The target was an HTH lysR-type domain-containing protein.

Target sequence: MKLQQLKYLLAIVDNGLNITAAAERLYTSQPGVSKQLKLLEEELGMQLFVRKGKSLSSITLAGHQVVSRARLIMKEVESIRTVTSSLYCDDDNSHYSSRAPQSQLR

Starting minibinder sequence: PSRRERMRRAGRAQVRAVAAARGLEDKEEEALELVDLYFEMYDSDDPEDFAQWMRHLIADLENQ

Structure prediction before any mutation:
Amino acid sequence: MKLQQLKYLLAIVDNGLNITAAAERLYTSQPGVSKQLKLLEEELGMQLFVRKGKSLSSITLAGHQVVSRARLIMKEVESIRTVTSSLYCDDDNSHYSSRAPQSQLR
Amino acid sequence: PSRRERMRRAGRAQVRAVAAARGLEDKEEEALELVDLYFEMYDSDDPEDFAQWMRHLIADLENQ
Repeated sequence: MKLQQLKYLLAIVDNGLNITAAAERLYTSQPGVSKQLKLLEEELGMQLFVRKGKSLSSITLAGHQVVSRARLIMKEVESIRTVTSSLYCDDDNSHYSSRAPQSQLR
Repeated sequence: PSRRERMRRAGRAQVRAVAAARGLEDKEEEALELVDLYFEMYDSDDPEDFAQWMRHLIADLENQ
């Protein structure tokens, strides 16, 4: 299971279950997104969406559970990315354990 | 053969023709699977939906 697959899953949900719109948002193609969704469903052994016509018609019960977990995972991924920003933006100067403001800034 | 089956066969023939023309035979089988995936995942009556899928699929094939 890859973070890319969870990112694609959430993009589908956040774009009205429209894989073409999700692909555009992700700067990739509809076949590429469809493939990753299919691989994720195969690994989990369950369908996350009900399929009808040219689109995904709804999220399955299992799909809602997986989406909830995927949102938490991606939130933690973003927390990792912002850790270094907080360290520098707070001016807590961990490399200046002694003190100074070096925060003199500017 | 049904209209959908004729579309699937035509899409697969297009993949084979592009792969041969561009020397992408090592990627041909994955691309053929993507043609079949459309018909597994979607049940659209609009031929333009498959045409758009094929344009994206071929672009992906040529850019890998």

All structures and binding outcomes described here were computed, and none was measured.

## Mutant 1: L34I+L37A+L57N

In the starting design, which was the first template, binder Leu34 rested on target Lys35, binder Leu37 lay against target Ser34, Lys35 and Lys38, and binder Leu57 grazed target Pro31. L34I+L37A+L57N was predicted to diminish binding sharply. No reliable bound structure emerged. Shortening Leu37 may have removed important packing, but the edits could not be judged separately.

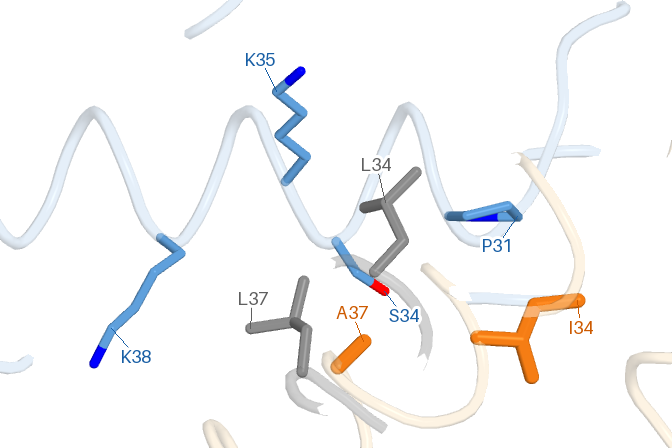
Binder edits L37A and L34I near target Pro31, Ser34, Lys35 and Lys38, with old side chains gray, new ones orange and target residues blue. Only one of the repeated predictions is pictured each time, with dashes for its possible hydrogen bonds; a bond that most other predictions lack is treated as absent in the text.

## Mutant 2: D49E

D49E lengthened an acidic side chain in the binder's third helix that had only brushed target Lys54. The mutant was predicted to bind far more weakly and was dropped. Its placement on the target was uncertain, so contacts could not explain the cost of so conservative an edit.

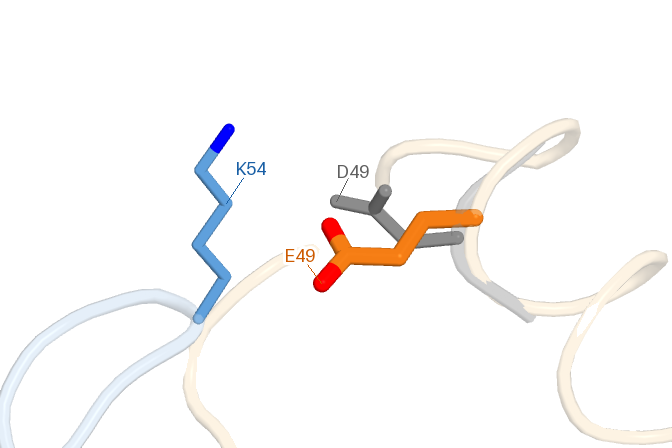
Binder edit D49E, overlaid on the template's pose, beside target Lys54.

## Mutant 3: H56G

H56G removed a third-helix ring that had leaned on target Ser29 and Pro31. The edit was expected to help, and this mutant became the template. Binder Gly56 kept only marginal contact with those residues. Since less contact proved favorable, the histidine may have crowded this part of the target.

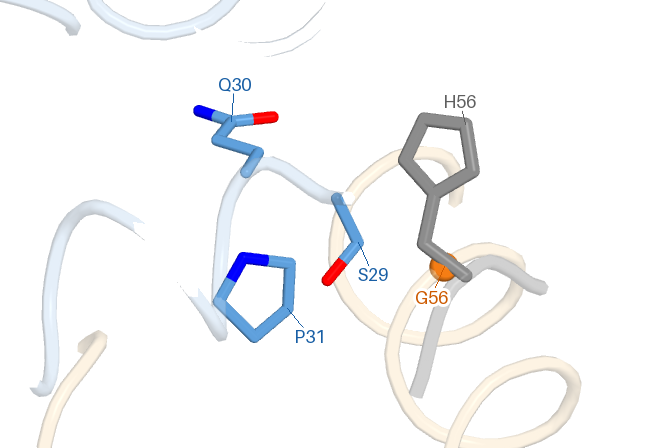
Binder edit H56G with target Ser29, Gln30 and Pro31.

## Mutant 4: S44D

S44D placed a negative charge in the binder's loop, where serine had touched target Lys54. It was predicted to destabilize the complex and was not kept. The aspartate still lay against the lysine but formed no salt bridge, so the cost of partly shielding its charge from water may have gone unrepaid.

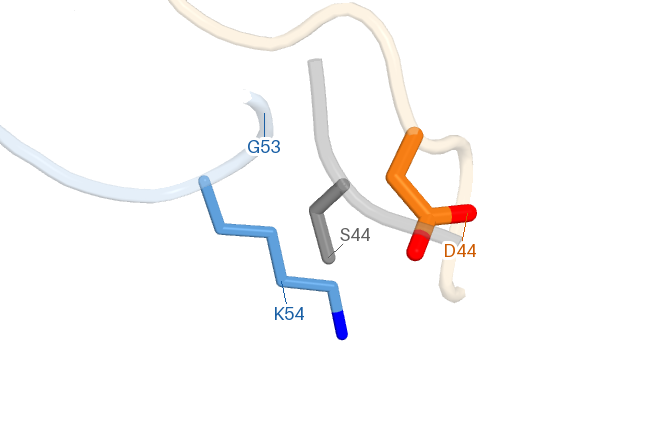
Binder edit S44D next to target Gly53 and Lys54.

## Mutant 5: M41Q

Met41, in the binder's second helix, was seated against target Ser34 and Arg51. With M41Q, the design was predicted to bind much more weakly, and methionine stayed. Glutamine traded that packing for a hydrogen bond to target Ser34, while binder Tyr42 lost contact with target Ile19. The polar amide was apparently a poor substitute for a flexible, nonpolar side chain.

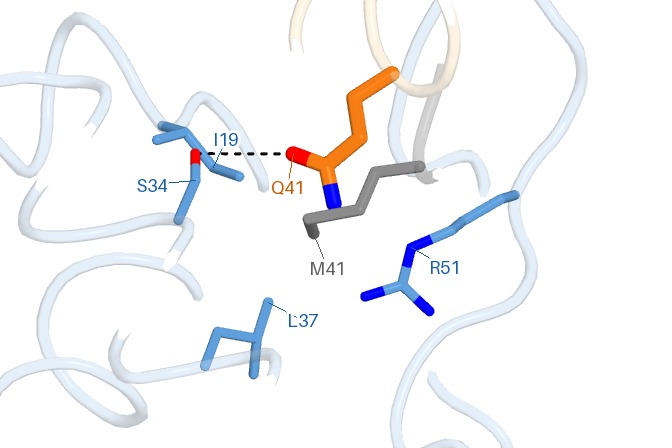
Binder edit M41Q among target Ile19, Ser34, Leu37 and Arg51.

## Mutant 6: E30H+G56A+D60I

Before these edits, binder Glu30 formed a salt bridge with target Lys35, binder Gly56 skimmed target Ser29 and Pro31, and binder Asp60 hydrogen-bonded to that same serine. The combination was expected to hurt badly and was discarded. No dependable pose was found. Histidine cannot supply glutamate's negative charge, isoleucine's side chain cannot hydrogen-bond, and alanine adds bulk, so any of the edits could have contributed.

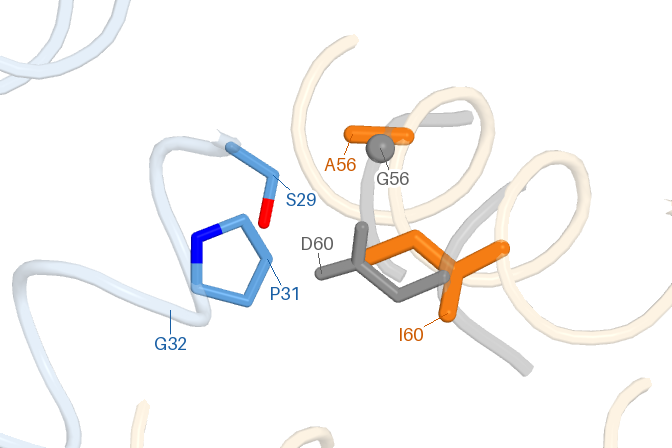
Binder edits D60I and G56A, overlaid on the template's pose, with target Ser29, Pro31 and Gly32.

## Mutant 7: D49E

D49E was now made in the template carrying H56G, where binder Asp49 rested against target Lys54. It was predicted to diminish binding, leaving the template unchanged. Despite its length, glutamate scarcely touched the lysine, and binder Tyr42 lost its hydrogen bond to target Ser34. Because the charge was the same, side-chain geometry probably made the difference.

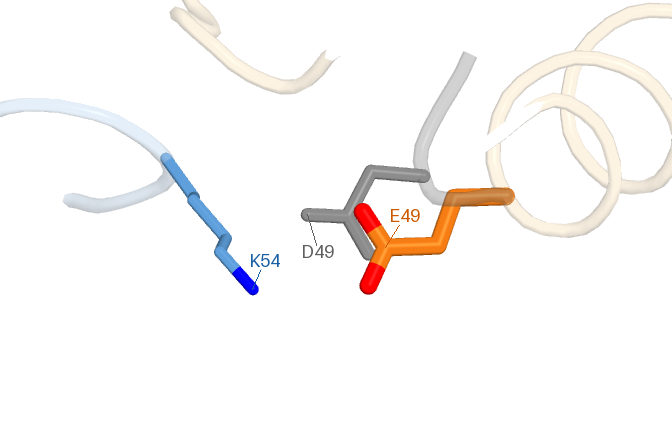
Binder edit D49E beside target Lys54.

## Mutant 8: G56V

G56V introduced a branched side chain where binder Gly56 had made only glancing contact with target Ser29 and Pro31. This was predicted to destabilize the complex severely, and glycine was retained. The mutant could not be placed with confidence. Together with the histidine result, this suggested that the helix had little room for bulk here.

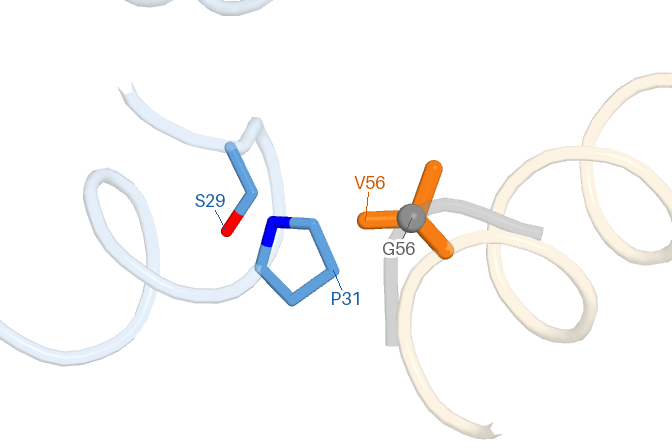
Binder edit G56V with target Ser29 and Pro31.

## Mutant 9: M41W+Y42H+D49E

In the template, binder Met41 contacted target Ser34 and Arg51, and binder Asp49 met target Lys54. Binder Tyr42 lay against target Ile19, Lys54 and Ser55 and hydrogen-bonded to target Ser34. M41W+Y42H+D49E was predicted to bind far more weakly and was set aside. It yielded no trustworthy bound structure. D49E had already been unfavorable alone, and the bulky tryptophan or the shorter histidine may have added to the loss.

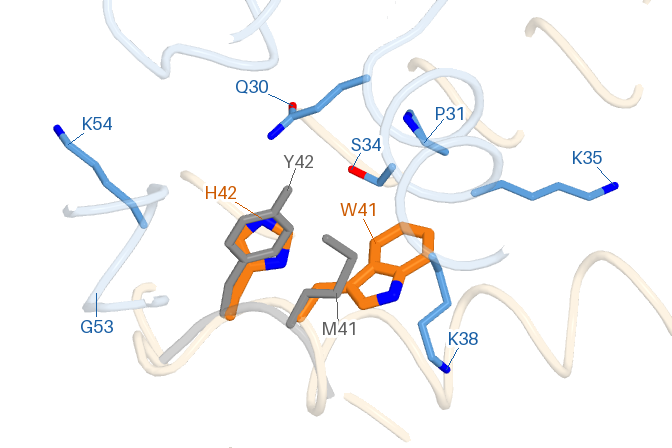
Binder edits M41W and Y42H, overlaid on the template's pose, with target Gln30, Pro31, Ser34, Lys35, Lys38, Gly53 and Lys54.

## Mutant 10: L57V

L57V shortened a third-helix side chain that had hardly reached target Pro31. The edit was predicted to boost binding and joined H56G in the template. Binder Val57 now sat against the proline ring. Valine branches closer to the backbone than leucine, which may have placed its nonpolar surface where the ring could meet it.

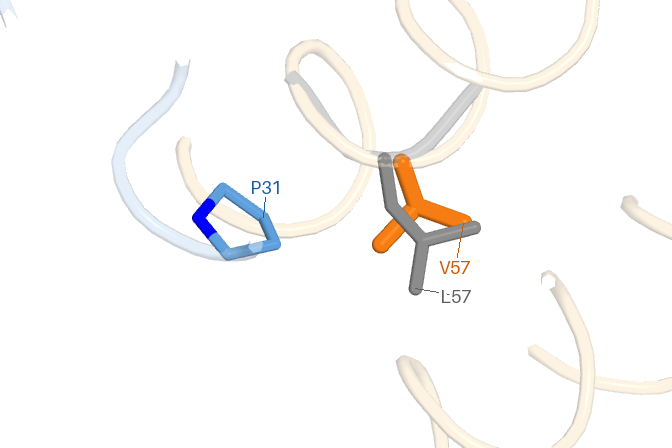
Binder edit L57V beside target Pro31.

## Mutant 11: S44D

In the updated template, binder Ser44 made only faint contact with target Gly53 and Lys54. S44D was expected to hurt here too and was not adopted. The aspartate settled against both target residues, and binder Asp49 gained a salt bridge with target Lys54. These apparently favorable contacts did not explain the outcome.

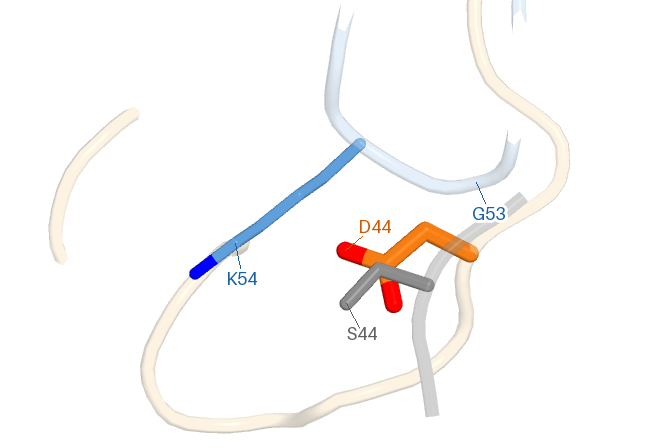
Binder edit S44D with target Gly53 and Lys54.

## Mutant 12: L34D

L34D put an acid in the second helix, where leucine had nestled against target Pro31 and Lys35. It was predicted to diminish binding greatly, so leucine remained. Binder Asp34 still touched the proline and formed a salt bridge with the lysine. The charge pair probably could not replace leucine's nonpolar packing, and aspartate also tends to weaken helices.

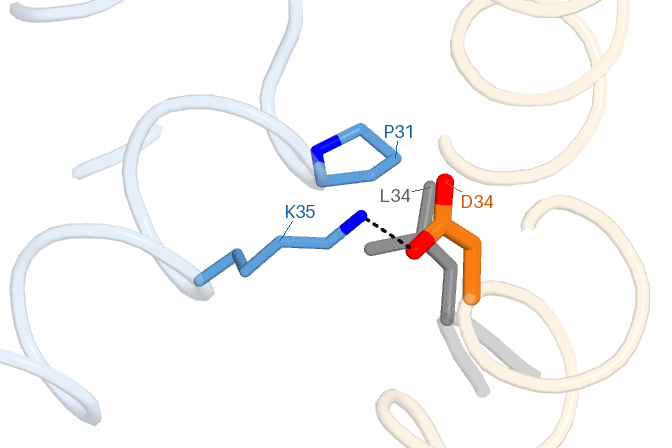
Binder edit L34D with target Pro31 and Lys35.

## Mutant 13: W53N

Trp53, in the binder's third helix, covered target Gln30, Pro31 and Ser34. The W53N mutant was predicted to bind much more weakly and was not carried forward. Its bound position was unresolved. A small, polar asparagine presumably could not provide the broad surface of the indole ring.

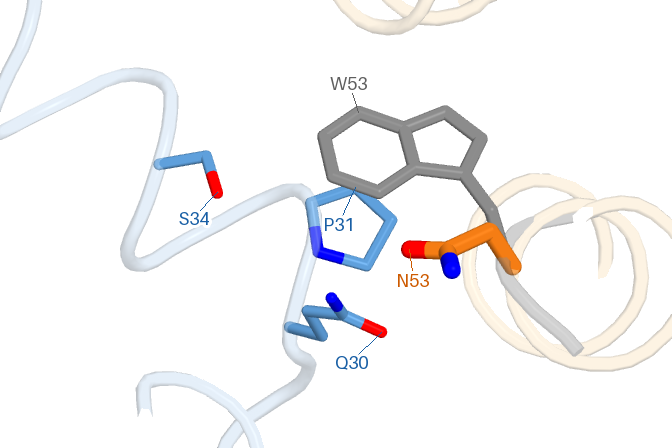
Binder edit W53N, overlaid on the template's pose, with target Gln30, Pro31 and Ser34.

## Mutant 14: Y38F+S44D+A59R

Binder Tyr38 and Ala59 had no consistent target contact, while binder Ser44 just grazed target Gly53 and Lys54. Y38F+S44D+A59R was predicted to stabilize the complex, and all three edits entered the template.

Binder Phe38 still made no regular contact, but binder Arg59 hydrogen-bonded to the backbone of target Thr28 and lay along target Ser29. Target Lys54 rested against binder Asp44 and formed salt bridges with binder Asp46 and Asp49, the latter replacing a packing contact. Binder Asp43 also gained packing against target Gly53. Arginine's reach and the acids around the lysine were plausible contributors. S44D alone had been unfavorable, so the gain seemed to need at least one of its companions, but neither was isolated.

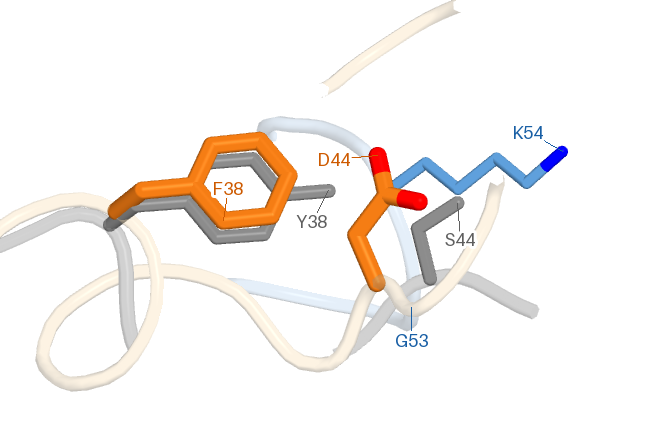
Binder edits S44D and Y38F, shown with target Gly53 and Lys54.

## Mutant 15: D44G

D44G removed the new loop aspartate, which had leaned on target Lys54. This edit was expected to hurt substantially, and the template stood. Glycine made no lasting target contact, binder Asp46 lost its salt bridge with target Lys54, and binder Arg59 let go of target Thr28 and Ser29. A more flexible loop may have shifted how the whole binder sat.

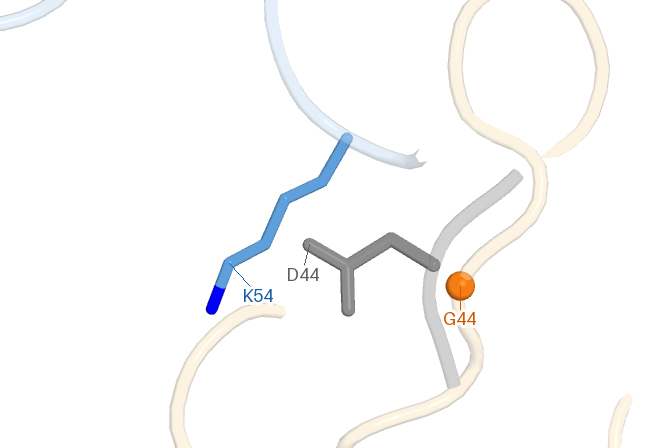
Binder edit D44G near target Lys54.

## Mutant 16: D46G

D46G replaced a loop aspartate that had formed a salt bridge with target Lys54. The edit was predicted to destabilize the complex markedly and was rejected. The bridge disappeared, as did the contact between binder Asp44 and the lysine. Binder Asp43 also lost its packing and its backbone hydrogen bond with target Gly53. Binder Asp46 thus appeared to help hold the loop against the target, besides supplying charge.

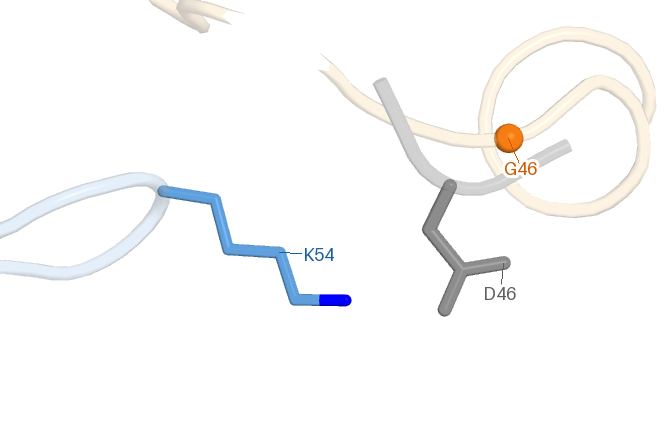
Binder edit D46G near target Lys54.

## Design and interface preferences

The best design overall was mutant 14, which carried Y38F+S44D+H56G+L57V+A59R relative to the start. It was predicted to bind far more tightly than the starting design, and its interface was modelled with confidence.

Final sequence: PSRRERMRRAGRAQVRAVAAARGLEDKEEEALELVDLFFEMYDDDDPEDFAQWMRGVIRDLENQ

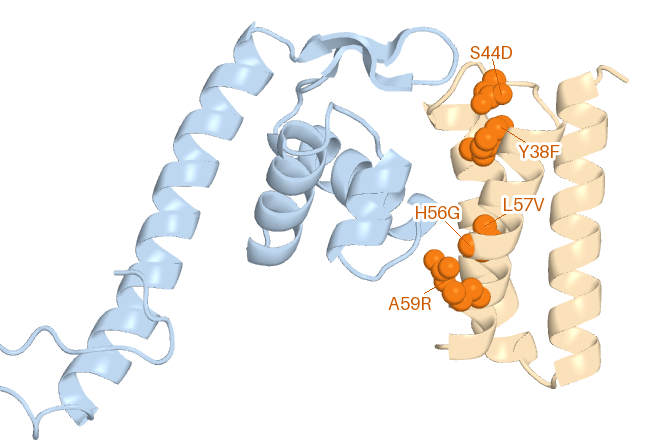
The final complex, with the target pale blue, the binder pale orange and side chains that differ from the start as orange spheres.

The predictions favored a nonpolar center, with binder Leu34, Leu37, Met41 and Trp53 covering the target surface around Pro31, Ser34, Lys35 and Lys38. Near target Pro31, they preferred glycine at binder position 56 and a compact valine at 57.

Polar contacts surrounded this center. Binder Glu30 and Glu40 paired with target Lys35 and Lys38, and binder Asp44, Asp46 and Asp49 gathered around target Lys54. Hydrogen bonds joined binder Tyr42 to target Ser34, the backbone of binder Asp43 to target Gly53, and binder Arg59 and Asp60 to target Thr28 and Ser29.

On the binder, aspartate at 44 improved on serine only alongside Y38F+A59R. The predictions disfavored the polar replacements tried at 34, 41 and 53, even those that made a new salt bridge or hydrogen bond, as well as bulk at 56, the longer acid at 49 and glycine at 44 or 46.